# Mutating a minibinder against a ChrB C-terminal domain-containing protein

The target was a ChrB C-terminal domain-containing protein from Acidobacteriota.

Target sequence: MKWITRRNVKVDRVACPWLIQRFVDPAAEFLFVDESELLAAAKREVATPFDASRLLEVKLNHRGERCTFEAILEDYNLHDPVLKRLALIVRAADIKGQEQVALEGVGLRALAEGFAAMGLPDEERLARQFPVYDALYEYARRKGELTDAT

Starting binder: QPEPDPDDFRGPFANTPWGRQARPAHIRALRERLDALLERLGEGPSGEEAERLLADARDTRRRLRRALARQ

Predicted starting complex, target first:
């Protein structure tokens, strides 16, 4: 199915595609357009828009202090405690001033900025960062096991 | 060999308890997409666009039936 967001992806616009492809739509296709074209392109392509905070019509968006990744967890009833831990890391990386929520977020933000600075197309940024999010999920899973074992 | 099912979850989580959690999310996404396609078809598109939308709607409906049968 088609999903659409603003081009020049960094944190939430990489993390959300990972979450969608791994947990919502294994056949996900991601489209990247200029913000001014987003709603028209979403209608034309029959694509679900996400993470465009200036566009009130976009349901899968930031919600107060919560990021779009968290909105997807809520709307698709994804109750995985590991995804909830990962969501805090994504929020800390995506939202300036939220770094105290998870220190891992500072590192993730720097990594996302690095990929953007390399000038890669958005599709390639996803392809190279999906394995990073797979590893970060396993990290969050093991951290939760150690905490629960205490 | 049949082609891989595009609706099969892939990656390190495909055969975990997450497959059960992901199944309702996948069905919801398929239903939402089918509804959006039917709404667009109801607007009266013509030519190649209408044919593409019809093909997408049939495919989405087939995928949805298959996903429901796996529950």
């Amino acid at each position: 199915m088609k999903w659409i967001t603003r081009r020049n992806v960094k944190v939430d616009r990489v993390a959300c595609p990972w979450l969608i492809q791994r947990f919502v739509d294994p056949a996900a296709e991601f489209l990247f357009v200029d913000e001014s074209e987003l709603l028209a392109a979403a209608k034309r392509e029959v694509a679900t828009p996400f993470d465009a905070s200036r566009l009130l019509e976009v349901k899968l968006n930031h919600r107060g202090e919560r990021c779009t990744f968290e909105a997807i967890l809520e709307d698709y009833n994804l109750h995985d405690p590991v995804l909830k831990r990962l969501a805090l890391i994504v929020r800390a990386a995506d939202i300036k001033g939220q770094e105290q929520v998870a220190l891992e977020g500072v590192g993730l933000r720097a990594l996302a900025e690095g990929f953007a600075a390399m000038g890669l197309p958005d599709e390639e940024r996803l392809a190279r960062q999906f394995p990073v999010y797979d590893a970060l999920y396993e990290y969050a899973r093991r951290k939760g096991e150690l905490t629960d074992a205490t | 060999q049949p082609e891989p099912d595009p609706d099969d979850f892939r990656g390190p989580f495909a055969n975990t308890p997450w497959g059960r959690q992901a199944r309702p999310a996948h069905i919801r996404a398929l239903r939402e997409r089918l509804d959006a396609l039917l709404e667009r078809l109801g607007e009266g598109p013509s030519g190649e666009e209408a044919e593409r939308l019809l093909a997408d709607a049939r495919d989405t409906r087939r995928r949805l039936r298959r996903a429901l049968a796996r529950q």

All structures and binding effects here were computed rather than measured, so they may be mistaken.

## Trial 1: p.Pro12Arg and p.Leu30Trp

Together, p.Pro12Arg and p.Leu30Trp ranked far lower than the starting design, which remained the current lead. Pro12, in the binder's opening loop, had rested against target Asp134, and Leu30, in its first helix, against target Met1. The variant could not be placed reliably. A loosened loop or an oversized indole ring could have been responsible.

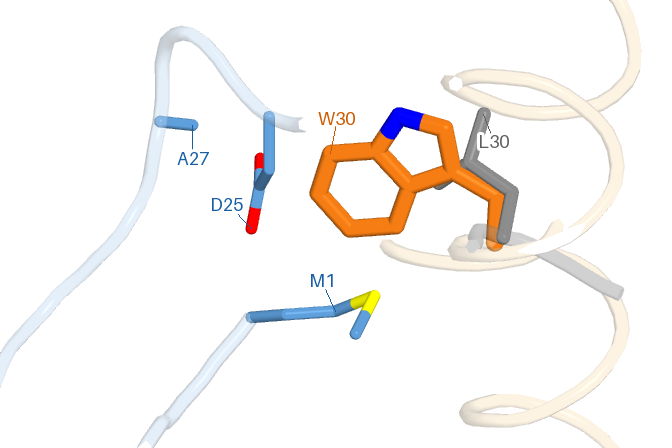
The p.Leu30Trp site with target Met1, Asp25 and Ala27, showing the old side chain in gray, the new one in orange and target residues in blue. The close-ups each come from a single predicted structure, whose polar contacts are dashed; a bond that most other predictions lack is treated as absent in the text.

## Trial 2: p.Arg40Tyr

The mutation p.Arg40Tyr left predicted binding about the same and was not kept. Arg40, in the first helix, had lain against target Lys43 and hydrogen-bonded to the backbone of Lys43 and Arg44. Tyrosine lost those bonds but touched Lys43 and Val46, perhaps compensating with its ring. Elsewhere, binder Trp18 traded contact with target Phe23 for Pro81.

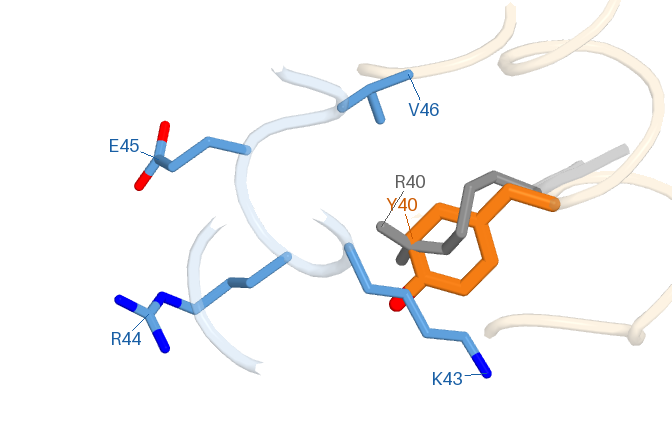
The p.Arg40Tyr site with target Lys43, Arg44, Glu45 and Val46.

## Trial 3: p.Asp7Asn and p.Glu43Asn

With p.Asp7Asn and p.Glu43Asn, the design was a much poorer predicted binder. Loop residue Asp7 had only grazed target Pro26, whereas Glu43, in the first helix, had formed a salt bridge with target Lys43. No dependable binding arrangement emerged. Neutral asparagine cannot form that bridge, a plausible cost, although the paired mutations left the cause open.

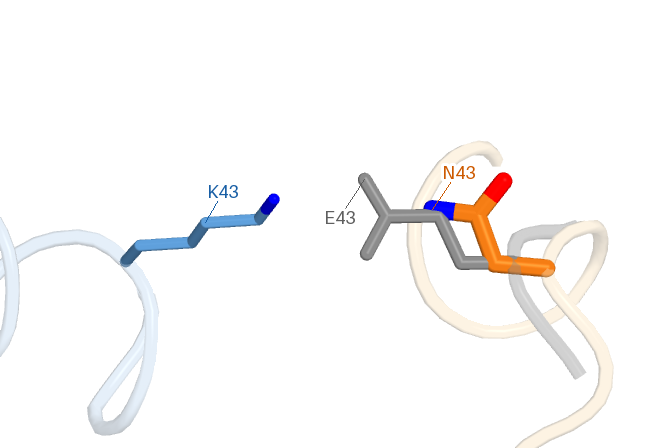
The p.Glu43Asn site with target Lys43, with the variant laid onto the earlier design's pose.

## Trial 4: p.Ala29Ile

The p.Ala29Ile variant underperformed in silico. Ala29, in the first helix, had touched target Met1; isoleucine also reached Trp3, Val24, Asp25 and Tyr76. However, binder His26 lost contact with target Val24, and binder Glu32 lost its hydrogen bond to target Tyr76. The branched side chain may have wedged apart a close fit, so touching more of the target brought no benefit.

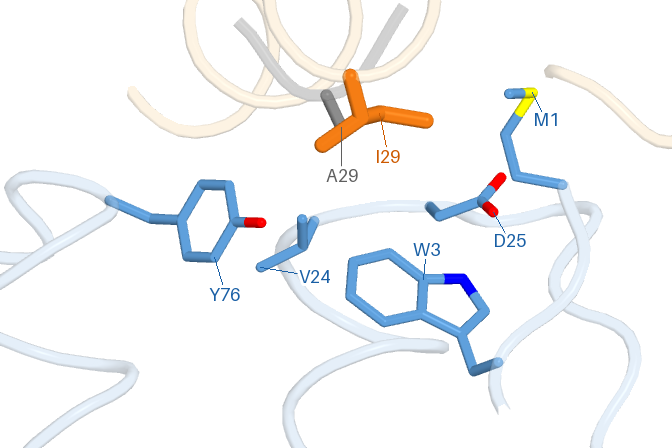
The p.Ala29Ile site with target Met1, Trp3, Val24, Asp25 and Tyr76.

## Trial 5: p.Phe13Asp

Introducing p.Phe13Asp was predicted to impair binding. From the binder's loop, Phe13 had nestled among target Trp18, Arg22, Phe23, Asp134 and Tyr137. With aspartate, the binder's position became uncertain. A short, charged side chain probably could not replace a ring in this largely aromatic patch, and might have been repelled by Asp134.

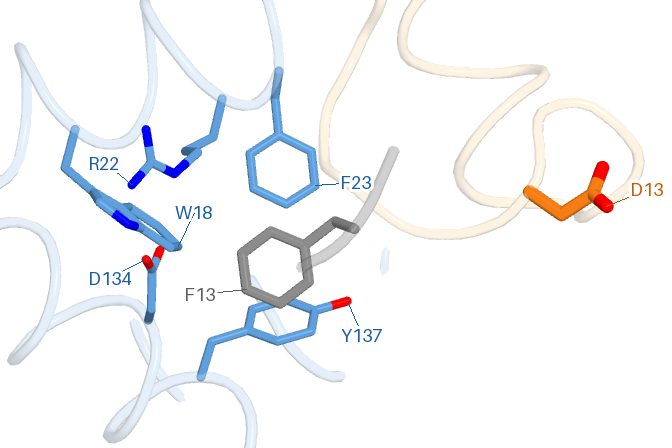
The p.Phe13Asp site with target Trp18, Arg22, Phe23, Asp134 and Tyr137, with the variant laid onto the earlier design's pose.

## Trial 6: p.Ala22Met

The ranking hardly moved with p.Ala22Met, which was set aside. At this first-helix position, both alanine and methionine leaned against target Phe23. The longer, flexible side chain apparently fitted, but it found no new partner.

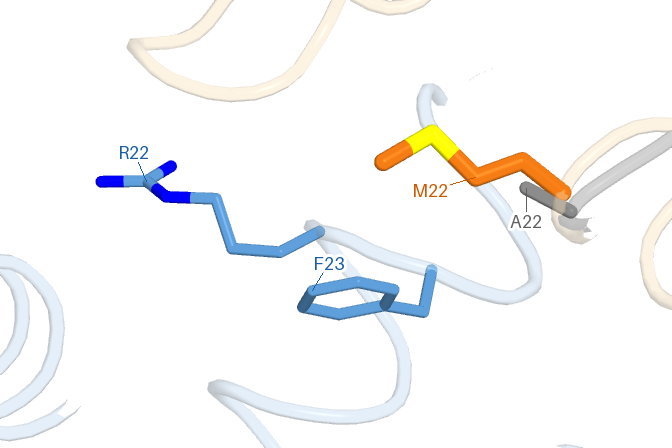
The p.Ala22Met site with target Arg22 and Phe23.

## Trial 7: p.Arg33Asp

The design carrying p.Arg33Asp ranked far below the current lead. Arg33, in the first helix, had stretched along target Met1 and Val46 and hydrogen-bonded to the Val46 backbone. The aspartate variant had no trustworthy modelled placement. A short side chain with a negative charge was probably ill-suited to covering these hydrophobic residues.

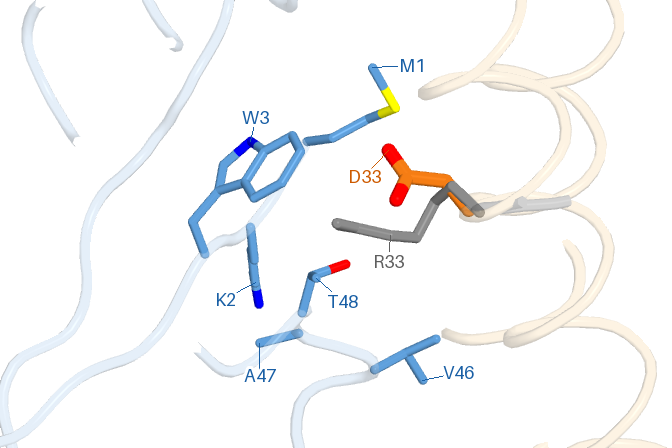
The p.Arg33Asp site with target Met1, Lys2, Trp3, Val46, Ala47 and Thr48, with the variant laid onto the earlier design's pose.

## Trial 8: p.Glu43Tyr

The mutation p.Glu43Tyr made a poorer predicted binder. Binder Glu43 had paired with the positive charge of target Lys43, and with tyrosine there, the complex could not be modelled with confidence. As with asparagine earlier, the missing negative charge offered a likely explanation.

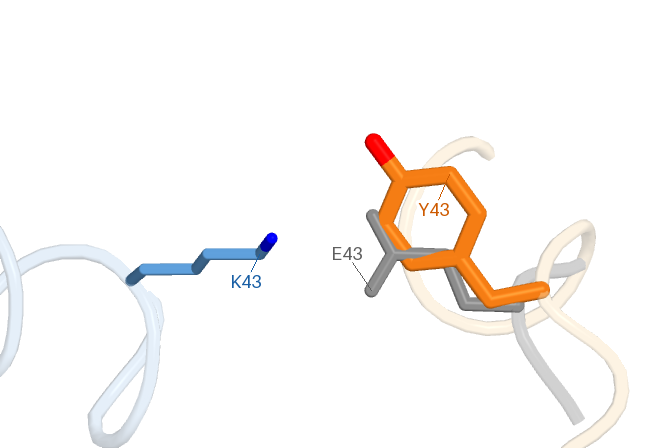
The p.Glu43Tyr site with target Lys43.

## Trial 9: p.Leu37Met

On its own, p.Leu37Met underperformed badly in silico. Leu37, in the first helix, had sat against Val46 in a target loop, and methionine left the docking unresolved. Both side chains are hydrophobic, so leucine's branched shape may have mattered, though the contacts did not explain so large a drop.

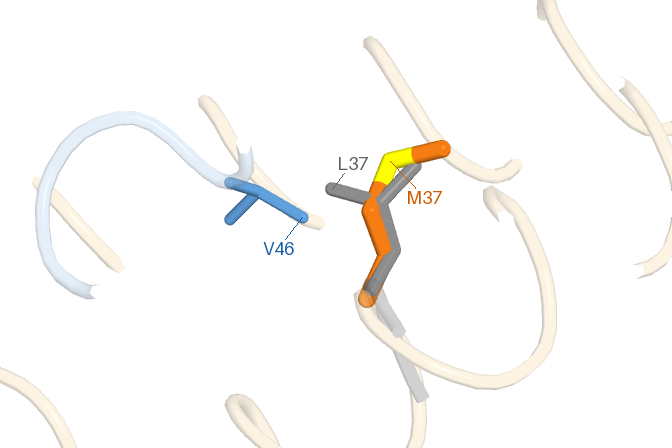
The p.Leu37Met site with target Val46, with the variant laid onto the earlier design's pose.

## Trial 10: p.Phe13Tyr and p.Leu37Met

Combining p.Phe13Tyr with p.Leu37Met was predicted to impair binding severely. Binder Phe13 had occupied the patch around target Phe23 and Tyr137, and binder Leu37 had met target Val46; the variant had no reliable placement. Because p.Leu37Met alone had already caused a large drop, this trial said little about tyrosine's added hydroxyl, except that it provided no rescue.

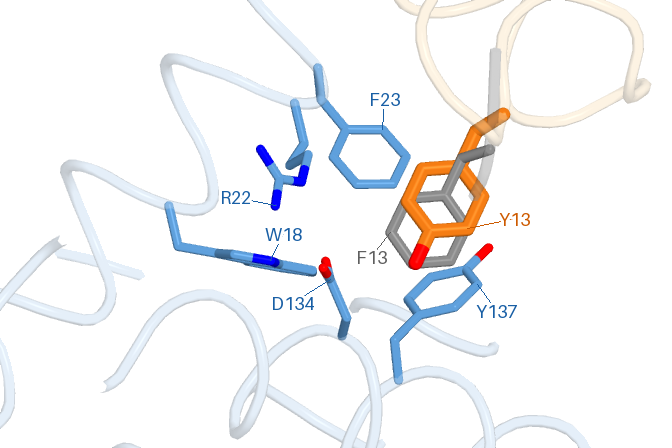
The p.Phe13Tyr site with target Trp18, Arg22, Phe23, Asp134 and Tyr137.

## Trial 11: p.Glu43Gln

With p.Glu43Gln, the design ranked lower. Glutamine resembles glutamate without its charge, and it kept no lasting contact with the target in place of the Lys43 salt bridge. Binder Arg40 also stopped resting on target Lys43 and bonding to the Arg44 backbone, while binder Asp7 came near the like-charged target Asp25. Alongside the asparagine and tyrosine variants, this suggested that the charge helped anchor this end of the helix.

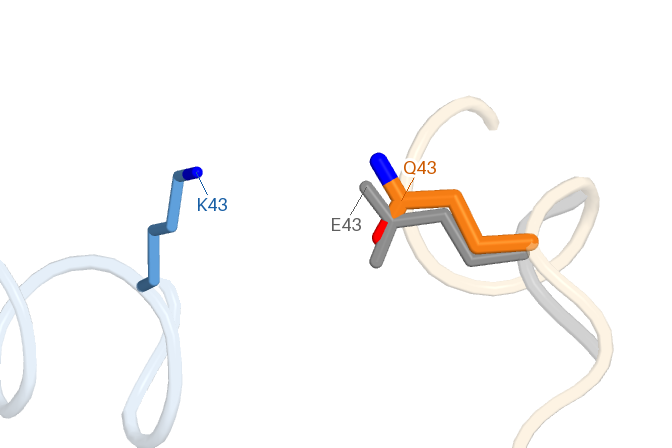
The p.Glu43Gln site with target Lys43.

## Trial 12: p.Leu30Phe

A far poorer predicted binder resulted from p.Leu30Phe. Binder Leu30 had fitted against target Met1, whereas phenylalanine left the binding arrangement in doubt. Tryptophan at this position had been part of a similarly large drop, suggesting that the space beside Met1 did not suit a rigid aromatic ring.

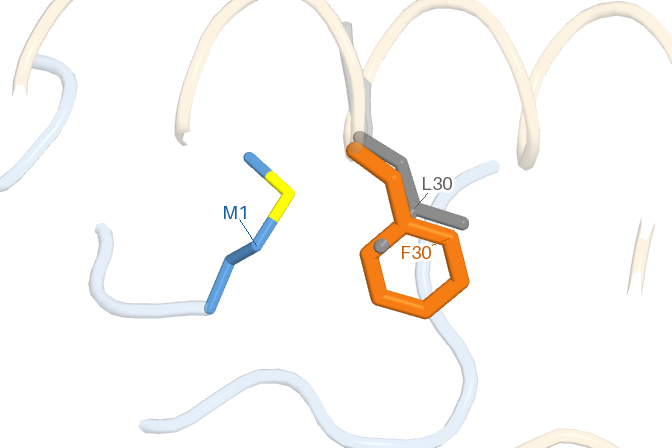
The p.Leu30Phe site with target Met1.

## Trial 13: p.Trp18Met and p.Leu54Arg

The pair p.Trp18Met and p.Leu54Arg outperformed the starting design in silico, and this variant became the current lead. Binder Trp18, in the first helix, had touched target Phe23, Asp80 and Tyr137, hydrogen-bonding to the last. Methionine kept only Phe23 and Asp80. Position 54, in the second helix, had no sustained target contact before or after. Flexible methionine may have fitted more easily, or arginine may have affected the binder's own fold; neither mutation was tested alone.

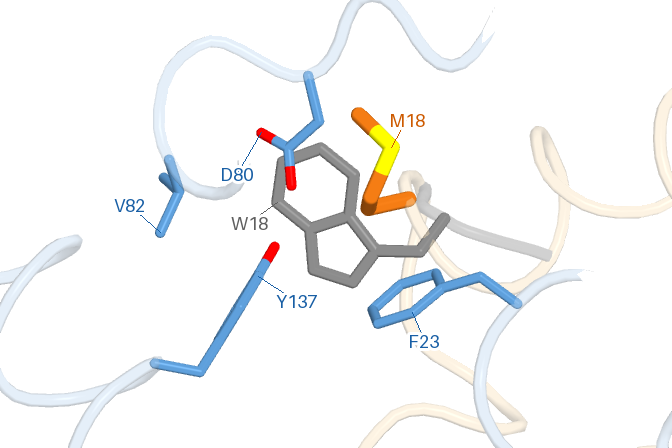
The p.Trp18Met site with target Phe23, Asp80, Val82 and Tyr137.

## Trial 14: p.Arg10Lys and p.Arg40Tyr

Adding p.Arg10Lys and p.Arg40Tyr gave a design roughly level with the current lead, and neither was retained. Loop residue Arg10 had brushed target Arg22, and lysine, also positive, brushed Gln21 and Arg22. Binder Tyr40 stayed against target Lys43 without arginine's backbone hydrogen bond, which again seemed dispensable. Binder Phe13 lost contact with target Arg22, and binder Met18 with target Phe23, at no evident net cost.

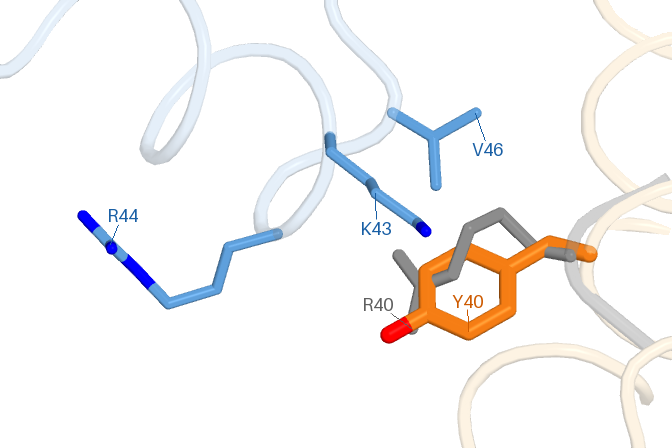
The p.Arg40Tyr site with target Lys43, Arg44 and Val46.

## Trial 15: p.Arg33His

The mutation p.Arg33His was predicted to improve binding and joined the current lead. Like arginine, binder His33 lay against target Met1 and Val46, but it made no hydrogen bond to the Val46 backbone. Given the aspartate result, covering this hydrophobic pair probably mattered more than that bond. Histidine's compact, mostly neutral ring may have done so with less flexibility to give up on binding.

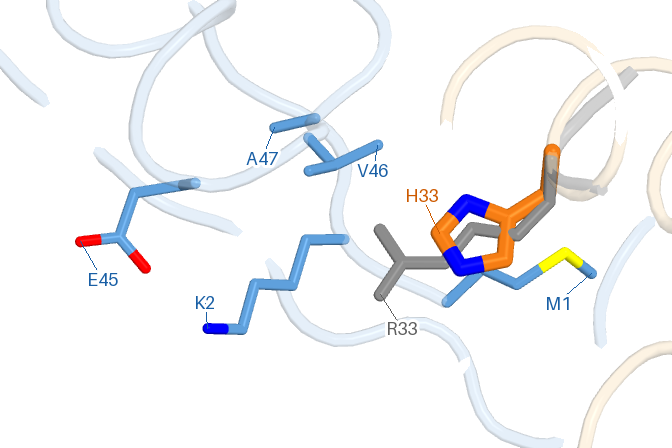
The p.Arg33His site with target Met1, Lys2, Glu45, Val46 and Ala47.

## Trial 16: p.Arg65Met

Predicted binding was essentially unchanged by p.Arg65Met, so the current lead stood. Neither side chain at this second-helix position engaged the target consistently. Elsewhere, binder Pro6 gained a backbone-to-backbone hydrogen bond with target Ala27, and binder Arg28 approached the like-charged target Lys59, without any clear overall effect.

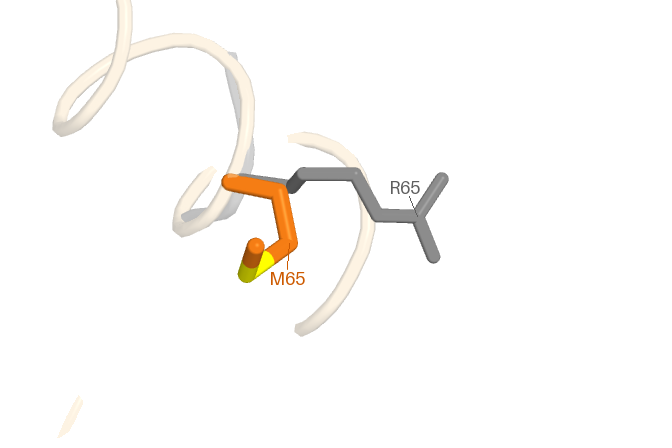
The p.Arg65Met site, with no target residue close enough to be drawn.

## Trial 17: p.Pro4Arg and p.Gln21Glu

The variant with p.Pro4Arg and p.Gln21Glu ranked about the same and was not carried forward. Loop position 4 had no persistent target contact in either form. In the current lead's first helix, Gln21 had hydrogen-bonded to the backbone of target His79 and Asp80; glutamate, which lacks glutamine's amide donor, only skimmed Asp80. Those bonds seemed to contribute little, unless the other mutation masked their loss.

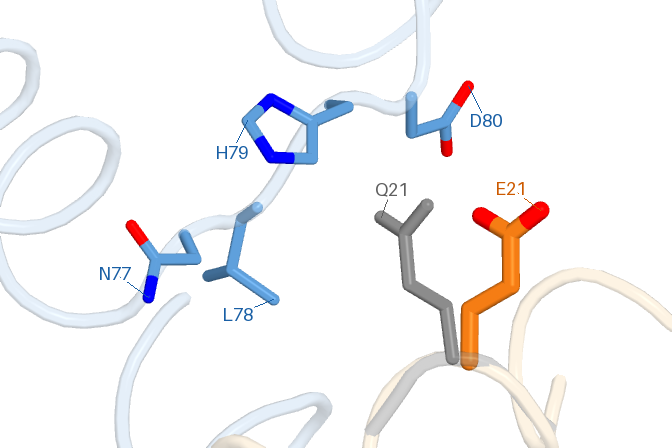
The p.Gln21Glu site with target Asn77, Leu78, His79 and Asp80.

## Trial 18: p.Glu32Asn

With p.Glu32Asn, the design was a better predicted binder and became the current lead. Glu32, in the first helix, had rested against target Tyr76 and hydrogen-bonded to it, whereas the shorter asparagine made only glancing contact. The contacts did not explain the gain. Removing a charge that was costly to shield from water was one possibility.

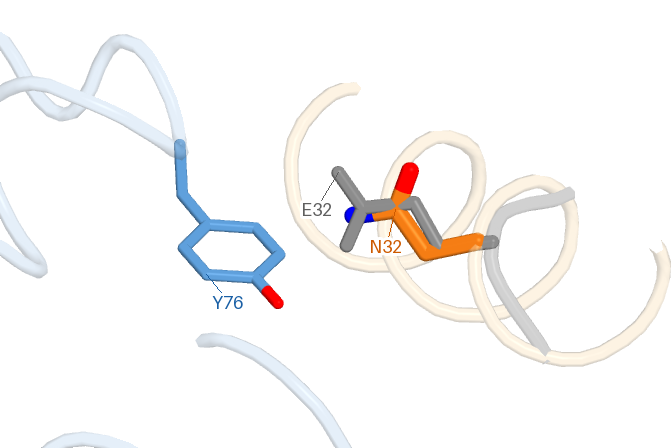
The p.Glu32Asn site with target Tyr76.

## The final design

The best design carried p.Trp18Met, p.Glu32Asn, p.Arg33His and p.Leu54Arg. It ranked far higher than the starting design, and its interface was modelled with confidence.

Final binder: QPEPDPDDFRGPFANTPMGRQARPAHIRALRNHLDALLERLGEGPSGEEAERLRADARDTRRRLRRALARQ

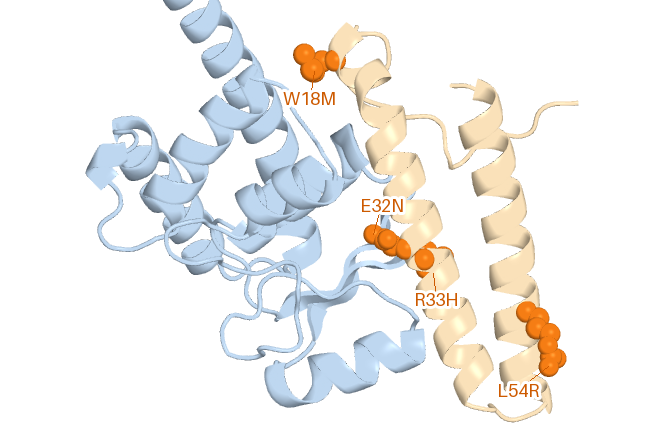
The final complex, with the target in pale blue, the binder in pale orange and side chains that differ from the start as orange spheres.

## What the target wants from a binder

The predictions favored a binder that laid its opening loop and first helix across the target's hydrophobic patches. In the loop, Phe13 sat among target Trp18, Arg22, Phe23, Asp134 and Tyr137, where an aromatic ring was preferred to an acid. Binder Phe9 and, in the helix, Ala25 and His26 gathered around target Val24, while binder Arg28 met target Asp75 and Tyr76. These positions were never varied, so their preferences remained untested.

Around target Met1, Trp3 and Val46, the predictions favored a close fit: small alanine at binder position 29, leucine at 30 and 37, and histidine at 33. Farther along, they favored negative glutamate at binder position 43, opposite target Lys43, and neutral asparagine over glutamate at 32. Methionine at 18 was favored only in combination with arginine at 54. Position 22 tolerated methionine, and position 40 tolerated tyrosine.

The changes to avoid, by these predictions, were aspartate at binder position 13 or 33, added bulk at 29, aromatic rings at 30, methionine at 37 and loss of the charge at 43. Extra contacts were no guide on their own: each step that ranked higher gave up a modelled hydrogen bond to the target, while the main hydrophobic contacts and the Lys43 salt bridge remained.